The target is ribosome-binding factor A from Bdellovibrionales.

Target sequence: MKNMGDGRRIARVEREIQATIAQFLIRGFKTPLPGLVTVASVKMPADLRAAKVYVSILGDEKQQDEALDLLQERAFEIQNYIGKELKMRYCPKLTFYLDHATEQVLKVEKILHELELERKANNPGEGSDESDDE

Starting minibinder sequence: SALDLAERELKKFAKYGSDPKRLEAAYNEAKRRAQGLNEKERDILLIVFERAYNLIKGDPKMKREAAYMALREIRIVLQ

Predicted complex (target, then binder):
């Protein structure tokens, strides 16, 4: 009778850690990270001893490398923050990886947006974004 | 809600990101409107707005991507 509820518990912990790391990235660094950083996902084994943290970083390659290095340099500090905020008995060891899936989504959304603008330009009787009133 | 405010204001960053004067006006308006939020939500939005603004100012081609990522980060933090 082991592990029947573990999948839902693990997912809940993963989501809590994701949000907590995101909070730390906003307020916890003395020097701001280069670019925009999003915690795309957290993956943990059933024993919750480790967490693979996948981050998306919007910026050039240099900014991405710098942000990833800073995250890994501060991994212990972030781990301690998580333990304190979530009151965990054992804090997971963090390893940070670049997530490239968000970049692909942004590329597709950019293409779809450009197609939508072309559709509006070819059909001027439809909606307009000239409503700049606030 | 704070998320609704963020979505509305960040759409303006994406819309005006290639026009430095309009982008700056949108950024200043976003900061002003965030003042009505509670302290935690306000502080989060102000930091994320500033990062998105600076990124778009430096690379306007990324205006939609920056606005999308900023909104996603706010959504994750506020969940």

All structures and binding effects described here are computed predictions, not measurements.

Trial 1. Does the binder mutation R72K leave binding unchanged?

Prediction: Yes, essentially. In binder helix 4, lysine keeps arginine's contact with target Thr38 and adds a hydrogen bond to target Thr102, which binder Tyr68 now touches too. These additions bring no clear benefit, so the starting design remains the reference, on which mutations are made and judged.

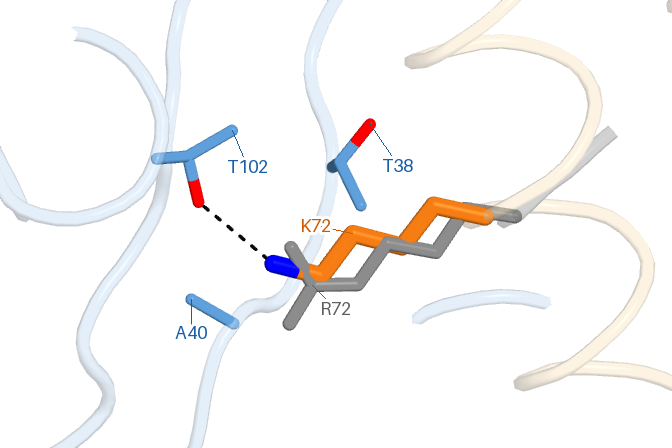
R72K is shown with the old side chain gray, the new one orange, and target Thr38, Ala40 and Thr102 blue. Here and below, any dashes link polar atoms that lie close in one sampled model; a bond that most other predictions lack is treated as absent in the text.

Trial 2. What effect does E29Y have on affinity?

Prediction: Nothing discernible. Glu29, in binder helix 2, has no stable target contact, and tyrosine only grazes target Asp133. The reference stands.

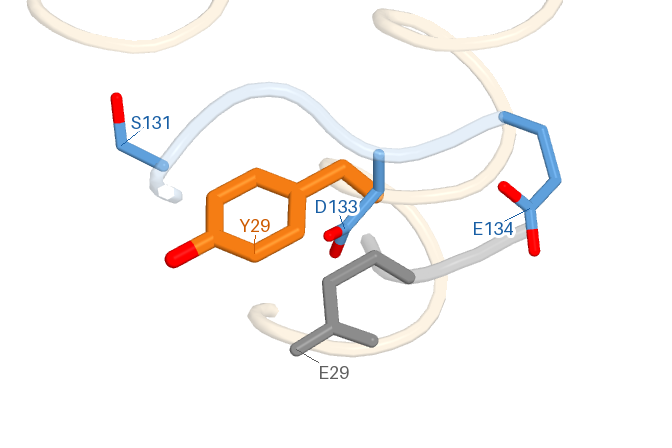
E29Y is shown with target Ser131, Asp133 and Glu134.

Trial 3. Should I worry about what A70F does to binding?

Prediction: Yes, binding is expected to worsen. Ala70, in binder helix 4, just brushes target Leu36, whereas phenylalanine presses against it. Nearby, binder Met69 and Glu73 gain contact with target Thr38, while binder Arg72 leaves it for target Thr102. The ring may be crowding a close fit, and alanine stays.

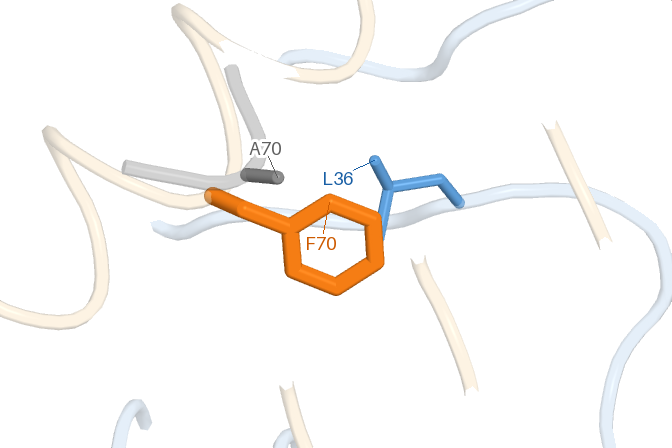
A70F is shown with target Leu36.

Trial 4. How does R64E compare with the reference in affinity?

Prediction: It matches closely. Arg64, in binder helix 4, only skims target His113, and glutamate makes no lasting contact. Charge seems to matter little here, and the reference is unchanged.

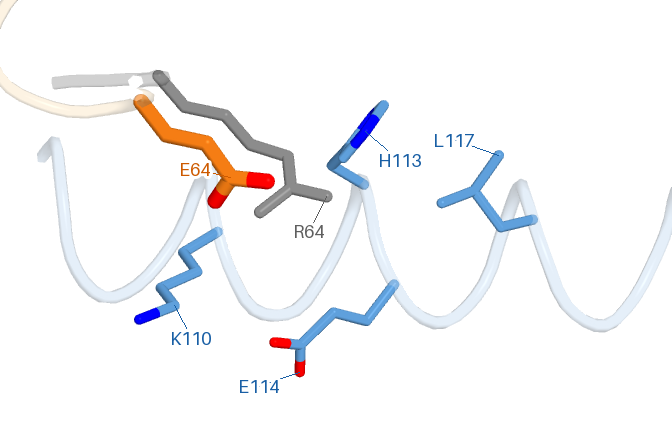
R64E is shown with target Lys110, His113, Glu114 and Leu117.

Trial 5. Does K40F leave binding unchanged?

Prediction: No, modelled binding goes up. Lys40, in binder helix 3, has no steady partner, but phenylalanine lies against target Gln23 and Arg27. Binder Asp43 also gains a salt bridge to that arginine, and binder Arg51 gains contact with target Ile26 as binder Val77 loses it. The flat ring plausibly gives the long glutamine and arginine side chains a surface to rest on. This variant becomes the reference.

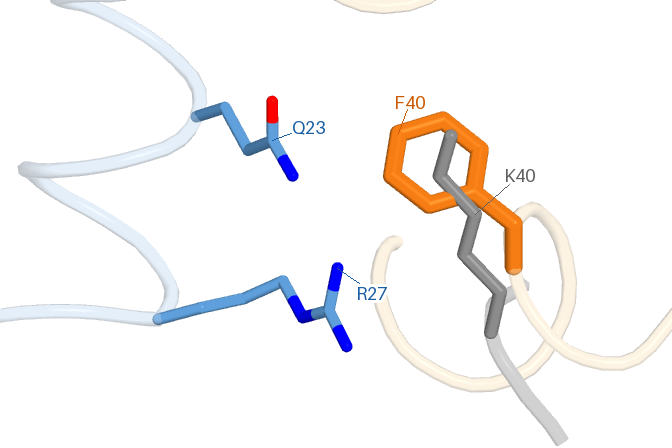
K40F is shown with target Gln23 and Arg27.

Trial 6. What effect does V77A have on affinity?

Prediction: Computed affinity increases. Val77, in binder helix 4, touches target Ala22. Alanine keeps that contact and also meets target Gln23, forming a backbone hydrogen bond to it. Binder Gln79 gains a hydrogen bond to target Gln18 and contact with target Ala19, although binder Arg51 stops leaning on target Ile26. A smaller side chain may let the two helices settle closer. The reference is now K40F+V77A.

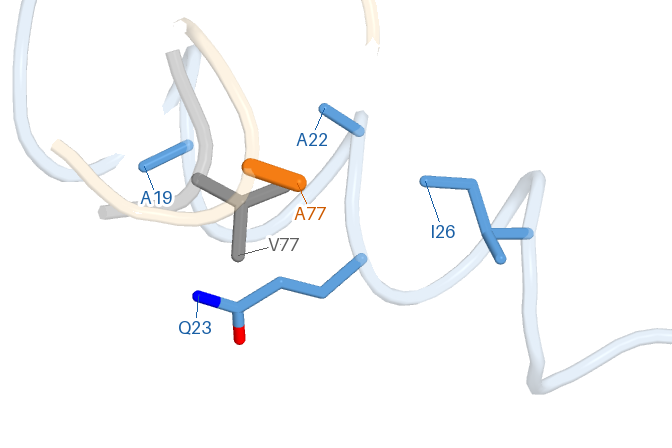
V77A is shown with target Ala19, Ala22, Gln23 and Ile26.

Trial 7. Is A77P any cause for concern about binding?

Prediction: Yes, binding is expected to worsen sharply. Binder Ala77 nestles against target Ala22 and Gln23, but the proline variant cannot be placed reliably on the target. Proline lacks a backbone amide hydrogen and may distort this end of helix 4. Alanine is kept.

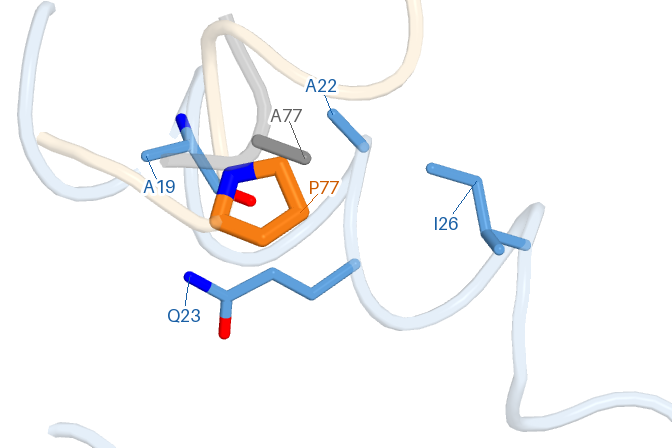
A77P is laid onto the reference's pose, with target Ala19, Ala22, Gln23 and Ile26.

Trial 8. How does I76L compare with the reference in affinity?

Prediction: It falls short. Ile76, in binder helix 4, contacts target Gln18 and Ala22, and leucine trades the latter for target Val39. Binder Gln79 loses its hydrogen bond to target Gln18. Binder Arg72 leaves target Thr38 and Thr102 to bond with the backbone of target Ala40, while binder Met69 picks up Thr38. Since the two side chains are equal in size, branching probably matters. Isoleucine stays.

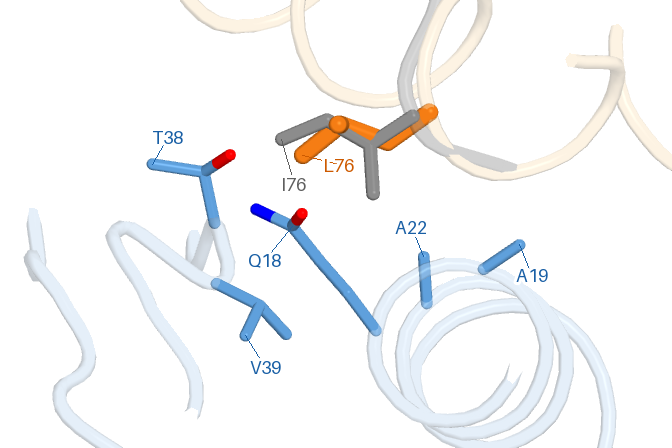
I76L is shown with target Gln18, Ala22, Thr38 and Val39.

Trial 9. Does I44K leave binding unchanged?

Prediction: No, modelled binding drops steeply. Ile44, in binder helix 3, rests on target Ile26 and Arg27. Lysine touches target Gln23 and Ile26 but brings a positive charge close to Arg27, and binder Phe40 loses its hold on Gln23 and Arg27. Charge repulsion and disrupted packing are the likely causes. The reference stands.

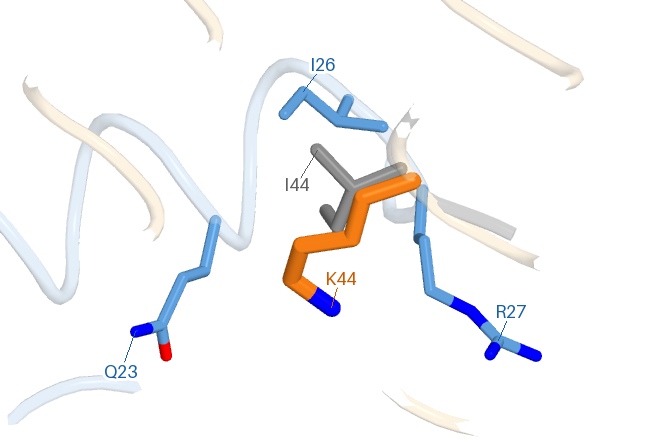
I44K is shown with target Gln23, Ile26 and Arg27.

Trial 10. What effect does R51K have on affinity?

Prediction: No clear effect. Arg51, in binder helix 3, hydrogen-bonds to the backbone of target Leu25 and Ile26, while lysine lies against target Leu36 instead. The contacts do not explain why losing those bonds costs so little. Arginine is retained.

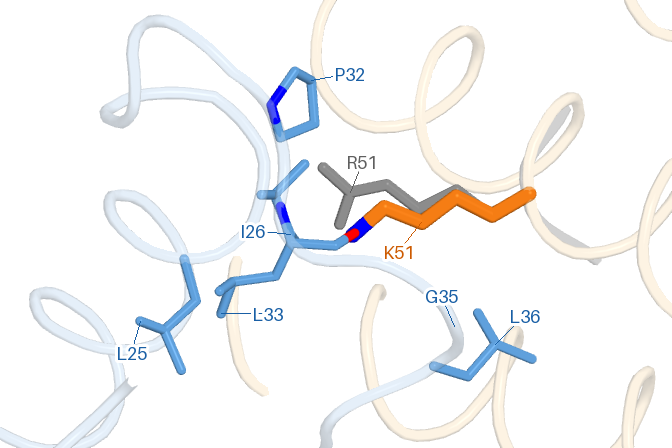
R51K is shown with target Leu25, Ile26 and Leu36.

Trial 11. Should I worry about what A70K does to binding?

Prediction: Yes, binding is expected to be far weaker. Binder Ala70 lightly touches target Leu36, whereas the lysine variant yields no dependable complex to inspect. Together with A70F, this suggests a tight space, where burying a charge could add to the cost of bulk. Alanine stays.

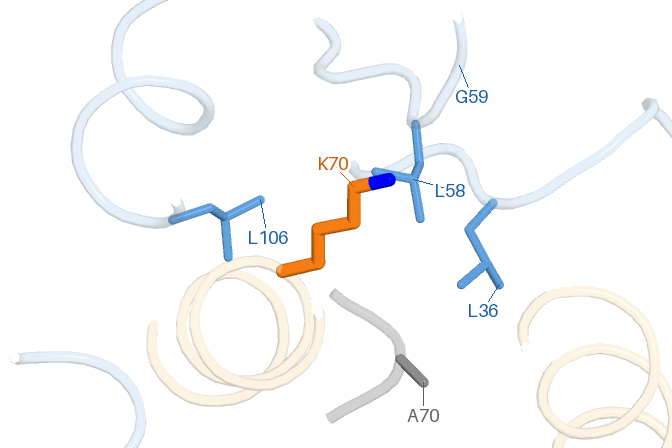
A70K is laid onto the reference's pose, with target Leu36, Leu58, Gly59 and Leu106.

Trial 12. How does M69E compare with the reference in affinity?

Prediction: It falls far short. Met69, in binder helix 4, spreads over target strand residues Leu36, Ser56, Ile57 and Leu58. With glutamate, the binder's placement becomes uncertain. A carboxylate is costly to remove from water, and this largely nonpolar patch probably offers little in return. Methionine is kept.

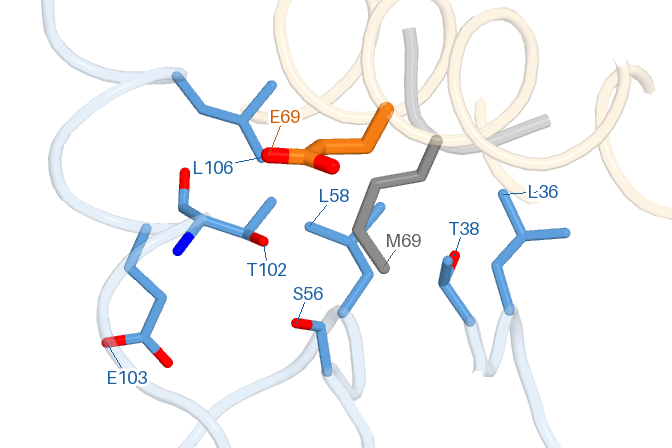
M69E is laid onto the reference's pose, with target Leu36, Thr38, Ser56 and Leu58.

Trial 13. Does S18R leave binding unchanged?

Prediction: Yes, about unchanged. Ser18, in a binder loop, grazes target Glu134, while arginine lies along it and hydrogen-bonds to its backbone. This last residue of the target may be too mobile to serve as an anchor. The mutation is set aside.

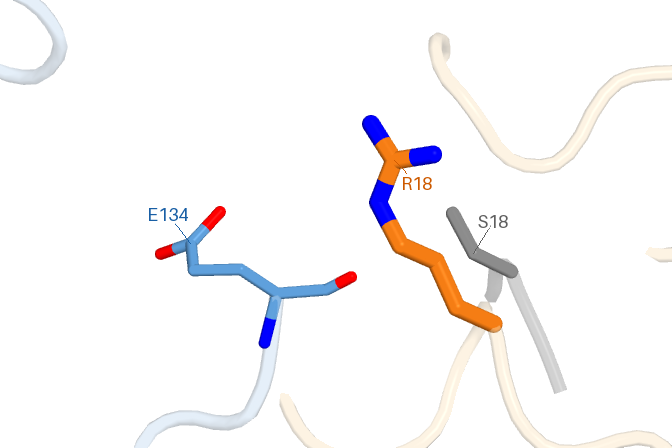
S18R is shown with target Glu134.

Trial 14. What effect does K15Y have on affinity?

Prediction: Nothing discernible. Lys15, in binder helix 1, faintly touches target Glu134, and tyrosine finds no stable partner. Binder Arg51 gains contact with target Leu36, while binder Leu55 loses target Leu58. The reference stands.

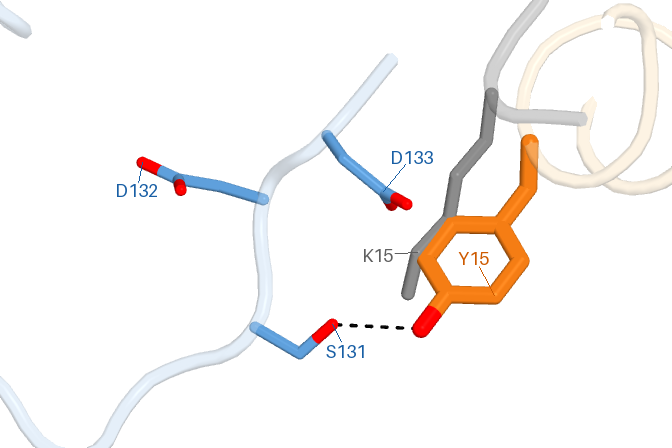
K15Y is shown with target Ser131, Asp132 and Asp133.

Trial 15. Is L55F any cause for concern about binding?

Prediction: No, it is expected to enhance binding. Leu55, in binder helix 3, contacts target Leu36 and Leu58, and phenylalanine extends this to target Gly35. Binder Arg51 again leans on target Ile26, while binder Met69 loses target Leu36. Glycine has no side chain, so it may leave room for a broad ring to cover more of the patch. L55F joins the reference.

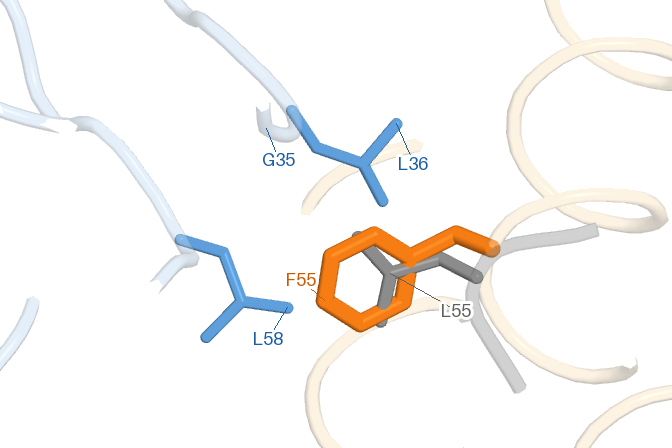
L55F is shown with target Gly35, Leu36 and Leu58.

Trial 16. How does Y16K compare with the reference in affinity?

Prediction: It matches closely. Tyr16, in binder helix 1, only brushes target Asp132, and lysine makes no persistent contact, so there seems little to lose. Tyrosine stays.

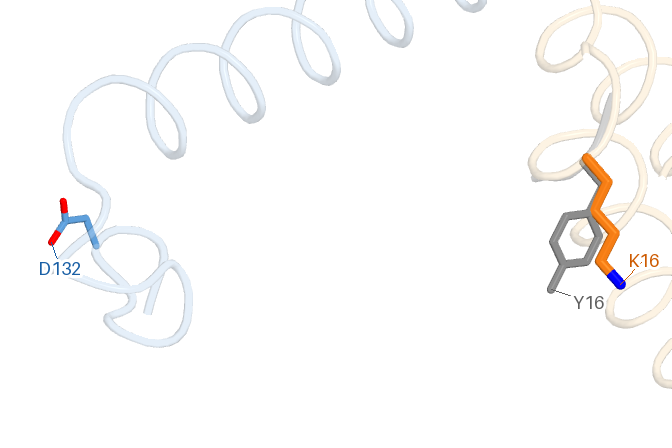
Y16K is shown with target Asp132.

The best design overall is K40F+V77A+L55F. It is predicted to bind far better than the starting design, and its interface is modelled with confidence.

Final sequence: SALDLAERELKKFAKYGSDPKRLEAAYNEAKRRAQGLNEFERDILLIVFERAYNFIKGDPKMKREAAYMALREIRIALQ

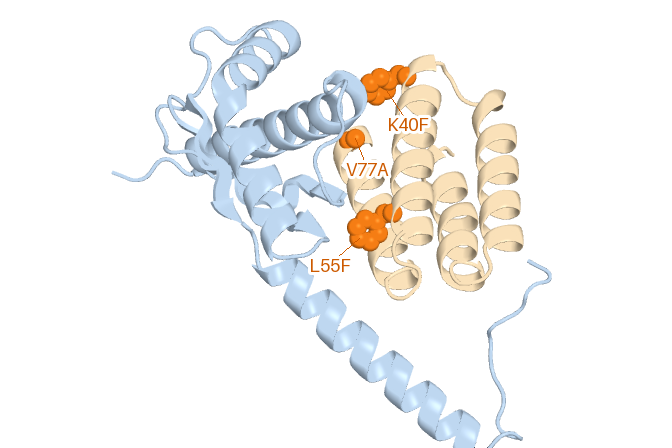
The final complex shows the target in pale blue and the binder in pale orange, with the side chains changed by K40F+V77A+L55F as orange spheres.

Against this target, the predictions favor a mostly nonpolar face on binder helices 3 and 4. Around target Gln23, Ile26 and Arg27, they favor an aromatic ring at binder position 40 and hydrophobic Ile44. Binder Ile47, Val48 and the Asp43 salt bridge support this patch, though those positions are untested. Over target Gly35, Leu36 and Ser56 through Leu58, they favor the binder's broad Phe55 and flexible, uncharged Met69. Along target Gln18, Ala22 and Gln23, they favor the binder's beta-branched Ile76 and small Ala77.

Binder positions 51 and 72 accept arginine or lysine, and mutations facing the target's acidic tail make little predicted difference. The changes to avoid in the binder are bulk or charge at position 70, positive charge at 44, negative charge at 69, leucine at 76 and proline at 77.